The target was the uncharacterized protein YfeC from Escherichia coli O6:H1.

Target sequence: MTPDELARLTGYSRQTINKWVRKEGWTTSPKPGVQGGKARLVHVNEQVREYIRNAERPEGQGEAPALSGDAPLEVLLVTLAKEMTPVEQKQFTSLLLREGIIGLLQRLGIRDSK

Starting minibinder sequence: SFSKAEVIIILGFIAMAIYLFSRQLADGLVDPRPMLNAVENNMSANRRLYRQAKRAGDYRMMRRIELSLRNLEALRREIKAKIKAMQ

This is the structural model for those sequences.
């Protein structure tokens, strides 16, 4: 079964299925009739089925938050964060942990300080 | 109370914080305990914003805040699972 087919059957993304193949070490083989090993078949055995059943309601992927389509500032700010270097992301995360959102607004001059 | 512009900005930075915290948590290089405190504080802020929007009858803003709270709740569960795994 290809990762695309497995994603369609389970309701997960192909990226999630490919991540699980790597992380959980699931067996794959070359797809018959495809040269060079460019297409892989995931061997769906009982361990794979059981893992997917137990993960049917995953806790969350840690990617991006679910966003409303009418929240363009939220989309913009998440996009901006994705463009930061790892150092910048860590520095901004530290600022958020130390100052909080209200403290950040005050530092930006958007809200008056105490 | 907060102006409507301030609420929109706060929700924007909360979404950004959710992304950054989720990224840092997934990398496994960060102490999850300060994150839990920050998430809980942001949930409290969202609940205050929700009450303000309800008093104003701003149902569109109430929906945006509800989505933000759901995202924070999911992140909170993820952080708590990480803390438990460290014990």
């Amino acid at each position: 079964m290809t990762p695309d087919e497995l994603a369609r059957l389970t309701g997960y993304s192909r990226q999630t299925i490919n991540k699980w193949v790597r992380k959980e070490g699931w067996t794959t083989s070359p797809k018959p009739g495809v040269q060079g090993g460019k297409a892989r078949l995931v061997h769906v055995n009982e361990q794979v089925r059981e893992y997917i059943r137990n993960a049917e309601r995953p806790e969350g992927q840690g990617e991006a938050p679910a966003l409303s389509g009418d929240a363009p500032l939220e989309v913009l700010l998440v996009t901006l964060a994705k463009e930061m270097t790892p150092v910048e992301q860590k520095q901004f995360t530290s600022l958020l942990l130390r100052e909080g959102i209200i403290g950040l607004l005050q530092r930006l001059g958007i809200r008056d300080s105490k | 109370s907060f102006s409507k512009a301030e609420v929109i900005i706060i929700l924007g930075f909360i979404a950004m914080a959710i992304y950054l915290f989720s990224r840092q948590l997934a990398d496994g290089l960060v102490d999850p305990r300060p994150m839990l405190n920050a998430v809980e504080n942001n949930m409290s802020a969202n609940r205050r914003l929700y009450r303000q929007a309800k008093r104003a009858g701003d149902y569109r803003m109430m929906r945006r805040i509800e989505l933000s709270l759901r995202n924070l709740e999911a992140l909170r569960r993820e952080i708590k699972a990480k803390i438990k795994a460290m014990q």

All structures and changes in binding described here were computed predictions, not laboratory measurements.

The first round introduced Ile9Phe/Arg23Lys/Asp27Ala into the binder. Ile9 had rested on target Leu73 and Ile110, Arg23 had grazed target Gly62 and Gln89, and Asp27 had lacked a steady contact. Relative to the start, the changes made a slightly better predicted binder, which became the current lead. Phe9 additionally reached target Leu105, and Lys23 hydrogen-bonded to target Gln89. Either the broader hydrophobic contact or the polar bond may have helped.

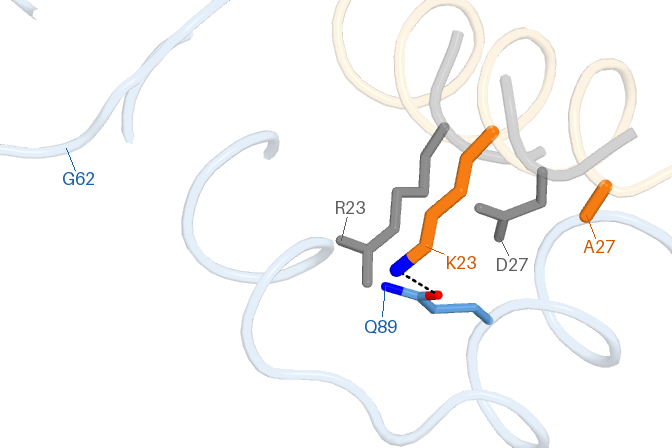
Arg23Lys/Asp27Ala is shown with target Gly62 and Gln89, with old side chains in gray, new ones in orange and target residues in blue. Only one of the repeated predictions is pictured each time, with dashes for its possible hydrogen bonds; only those that persist from model to model count as bonds in the text.

The second round tested Ile8Leu/Gln24Leu/Val30Met. Ile8 had touched target Leu73 and Gln24 target Thr93, while the loop residue Val30 had no regular partner. The changes left an about equally good binder in the prediction and were not kept. Leu24 and Met30 both lay against target Lys90 and Thr93, but Leu8 only skimmed Leu73, so small gains and losses may have cancelled.

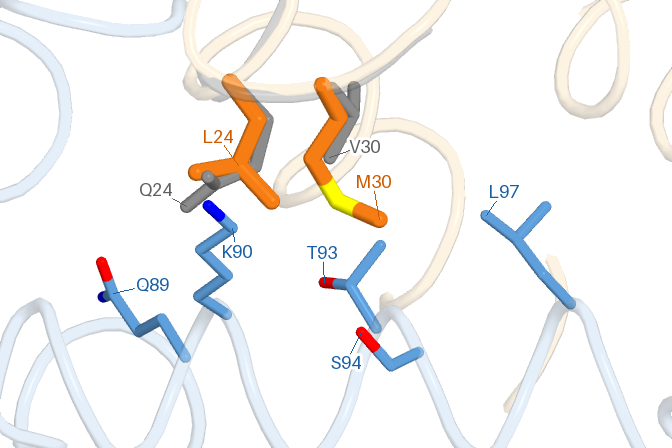
Gln24Leu/Val30Met is shown near target Lys90, Thr93 and Ser94, with the old binder laid onto the new pose.

The third round made Gly12Ala/Arg64Gln. Gly12 had brushed target Glu74 and Leu77, and Arg64 had touched target Ala71 and formed a salt bridge with Glu74. Predicted binding came out weaker than for the current lead, which was retained. Ala12 met target Leu73, Glu74 and Leu77, and Gln64 hydrogen-bonded to target Asp70. Losing the charge pair or crowding the interface with a methyl group could each explain the result.

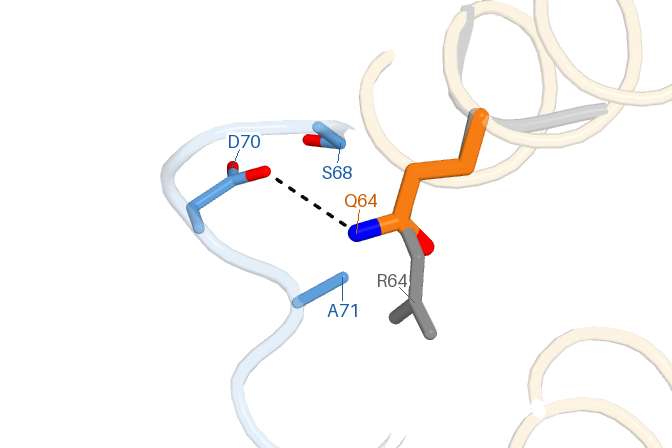
Arg64Gln is shown near target Ser68, Asp70 and Ala71, with the old binder laid onto the new pose.

In the fourth round, Phe13Leu replaced a first-helix ring that had sat among target Leu77, Ile101, Leu104, Leu105 and Leu108. The outcome was a large loss of predicted binding, and the change was dropped. Leu13 kept these partners except Leu108, and binder Leu11 lost target Glu74. The smaller side chain may have filled the hydrophobic patch less well in this design, although the contacts hardly explained so large an effect.

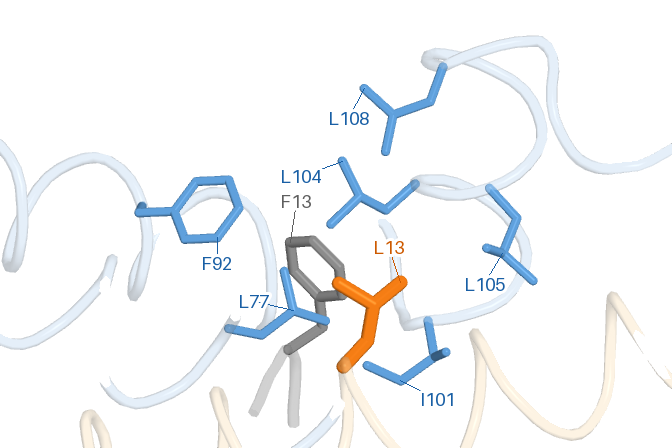
Phe13Leu is shown among target Leu77, Phe92, Ile101, Leu104, Leu105 and Leu108.

The fifth round, Ile14Thr, altered a residue in marginal contact with target Ile101. It produced a better predicted binder than the current lead and was carried forward. Thr14 remained just as marginal, so its own contacts did not explain the gain. Elsewhere, binder Phe2 met target Ile102 and binder Ala38 met target Leu97, perhaps reflecting a small shift in how the helices settled.

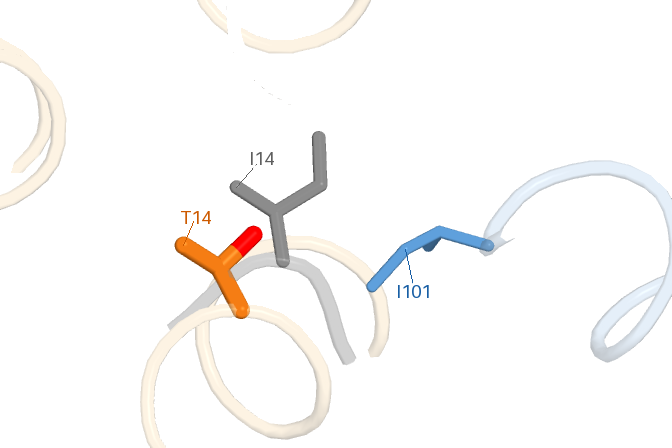
Ile14Thr is shown beside target Ile101.

The sixth round combined Phe21Ile/Val30Met. Phe21 had covered target Thr93, Leu96 and Leu97, whereas Val30 still had no steady partner. The pair left a stronger predicted binder and was adopted. Ile21 retained only Leu97, Met30 spread across target Lys90, Thr93 and Ser94, and binder Gln24 gained Lys90. The long, flexible methionine plausibly drew the loop into the interface, but it had also appeared in the neutral second round, and neither change was tested alone.

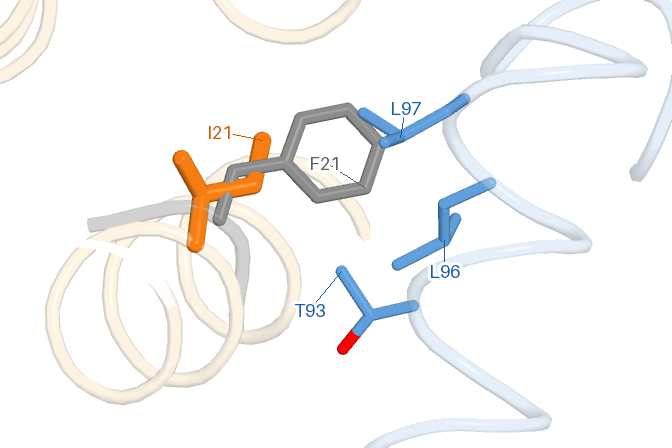
Phe21Ile is shown with target Thr93, Leu96 and Leu97.

The seventh round placed Tyr59Lys in the third helix, where the tyrosine had touched target Glu24 and Tyr51. Computed binding came out about equal to that of the current lead, which stayed in place. Lys59 made no lasting contact, suggesting that the tyrosine's contacts had contributed little.

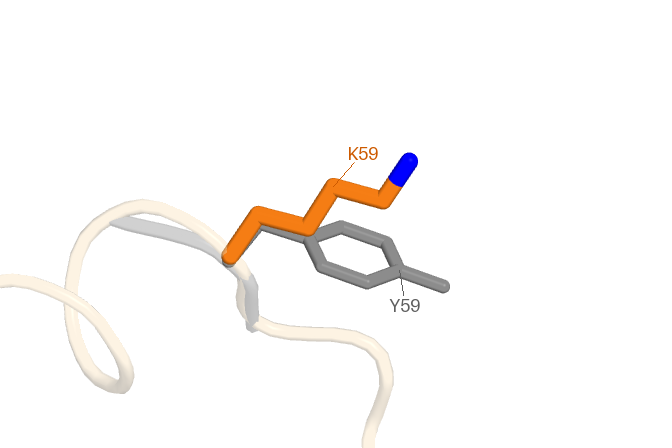
Tyr59Lys is shown with the old binder laid onto the new pose and no target residue close enough to draw.

The eighth round applied Phe13Leu to the current lead, in which the ring still contacted target Leu77, Ile101, Leu104, Leu105 and Leu108. The outcome was no real change in predicted binding, and Phe13 was retained. Leu13 held only Leu77 and Ile101, but binder Ala17 gained target Leu96 and binder Asn42 gained target Ile101. The contrast with the fourth round suggested that a binder carrying Thr14, Ile21 and Met30 could compensate for the smaller residue.

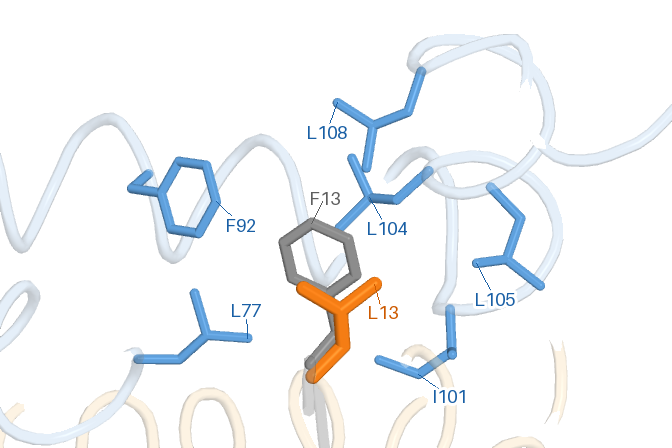
Phe13Leu is shown with target Leu77, Phe92, Ile101, Leu104, Leu105 and Leu108.

The ninth round, Arg63Ile, changed a third-helix residue that had leaned on target Tyr12. It gave a binder predicted to be equivalent to the current lead and was not kept. Ile63 contacted target Met1, Leu6, Leu9 and Val44, while binder Tyr19 lost target Val78. Hydrophobic contact away from the main site apparently offered no net benefit.

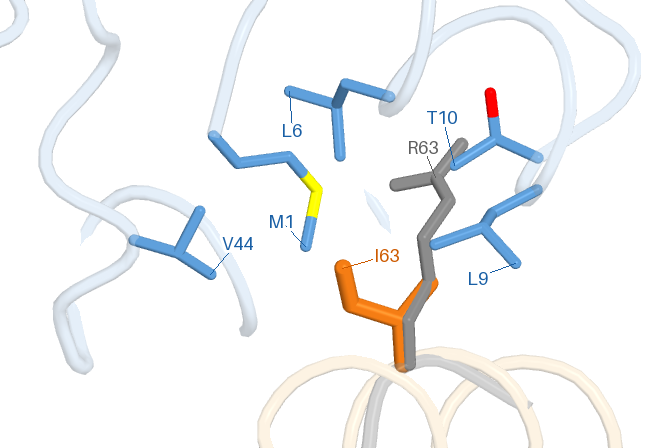
Arg63Ile is shown near target Met1, Leu6, Leu9 and Val44, with the old binder laid onto the new pose.

The tenth round introduced Ala38Phe in the second helix, where the alanine had touched target Leu97. The change left a slightly stronger predicted binder, which became the current lead. Phe38 lay across target Leu96, Leu97, Gly100 and Ile101. Because glycine has no side chain, Gly100 probably left room for the ring to settle among its nonpolar neighbours.

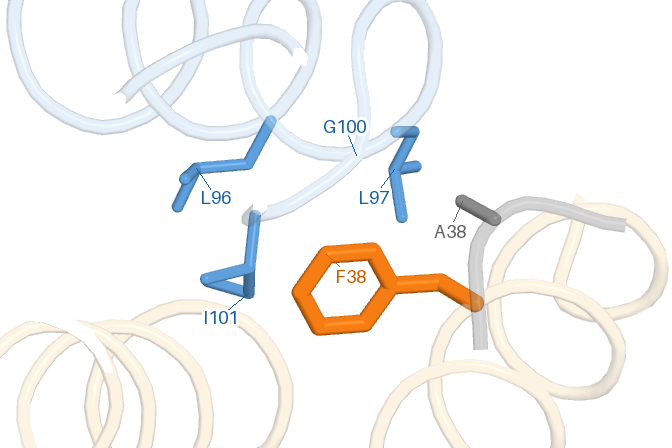
Ala38Phe is shown with target Leu96, Leu97, Gly100 and Ile101.

The eleventh round tested Ile8Leu alone, at a position resting on target Leu73. Modelled binding came out about level with the current lead, and Ile8 stayed. Leu8 scarcely reached Leu73, which implied that close packing there was not essential.

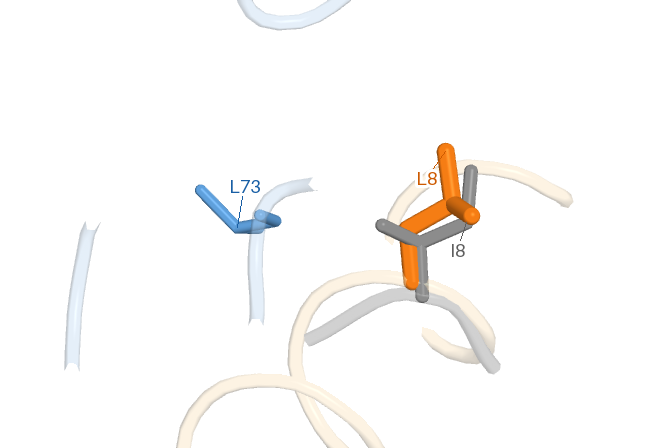
Ile8Leu is shown beside target Leu73.

The twelfth round made Ile8Leu/Phe9Ile/Tyr59Lys. Ile8 had touched target Leu73, Phe9 had touched target Leu73, Leu105 and Ile110, and Tyr59 by then had no steady partner. The outcome was a loss of predicted binding, and the set was discarded. Ile9 kept the ring's partners, Leu8 loosened from Leu73 and Lys59 stayed free, while binder Leu11 and Phe13 lost target Glu74 and Leu105, respectively. Since the other two changes had been neutral separately, reduced bulk at position 9 was the likeliest cause, though a combined effect remained possible.

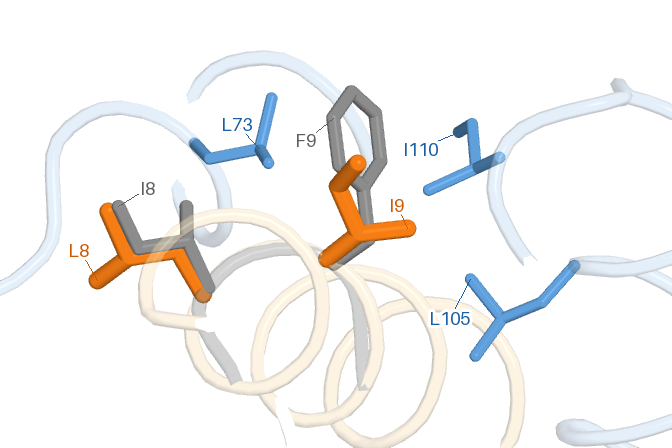
Ile8Leu/Phe9Ile is shown near target Leu73, Leu105 and Ile110, with the old binder laid onto the new pose.

The thirteenth round, Phe2Met, altered a loop residue that had lightly touched target Ile102 and Arg111. Relative to the current lead, it made an equivalent predicted binder and was not adopted. Met2 just reached target Ser113. Binder Glu6 exchanged its salt bridge with Arg111 for a hydrogen bond to the backbone of target Asp112, suggesting that this end of the interface tolerated rearrangement.

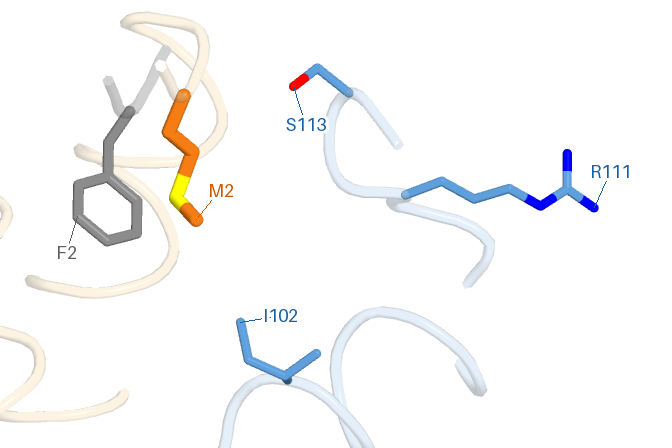
Phe2Met is shown with target Ile102, Arg111 and Ser113.

The fourteenth round tested Tyr19Leu/Leu20Phe in the first helix. Tyr19 had lain against target Val78, Ala81 and Lys82, and Leu20 against target Ala81, Gln89 and Phe92. The pair left a far weaker predicted binder and was rejected. The complex could not be modelled reliably, so no new contacts could be assigned. Lost aromatic coverage at position 19 and crowding at position 20 were both possible causes.

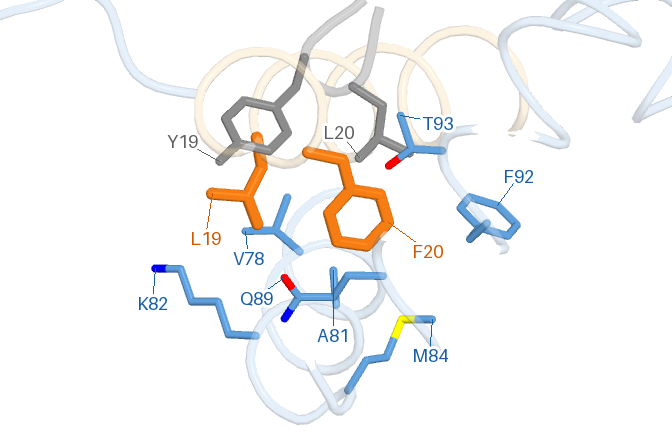
Tyr19Leu/Leu20Phe is shown with target Val78, Ala81, Lys82, Gln89 and Phe92.

The best design overall was that of the tenth round, carrying Ile9Phe/Ile14Thr/Phe21Ile/Arg23Lys/Asp27Ala/Val30Met/Ala38Phe. It was predicted to bind far better than the start, with a confidently modelled interface.

Final sequence: SFSKAEVIFILGFTAMAIYLISKQLAAGLMDPRPMLNFVENNMSANRRLYRQAKRAGDYRMMRRIELSLRNLEALRREIKAKIKAMQ

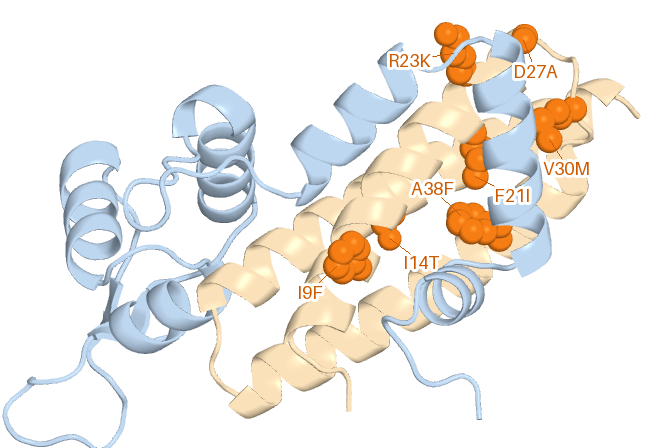
The final complex is shown with the target in pale blue, the binder in pale orange and side chains that differ from the start as orange spheres.

Taken together, the predictions favored a largely hydrophobic first helix laid along the target's leucine-rich helices. Aromatic Phe9 and Phe13, with aliphatic Ile10, covered target Leu73, Leu77, Ile101, Leu104, Leu105, Leu108 and Ile110. Flexible Met16, aromatic Tyr19 and aliphatic Leu20 continued that surface around target Ala81 and Phe92. The preferred designs also had a ring at binder position 38, threonine at 14, and Ile21 together with Met30. Polar contacts bordered this core, with binder Arg64 paired to target Glu74, binder Lys23 to target Gln89 and, less critically, binder Glu6 to target Arg111.

The predictions argued against Tyr19Leu/Leu20Phe, against Gly12Ala/Arg64Gln and probably against a smaller residue at binder position 9. Shrinking Phe13 was risky, being very costly in one background and tolerated in another, while the individual changes at binder positions 2, 8, 59 and 63 brought no predicted advantage.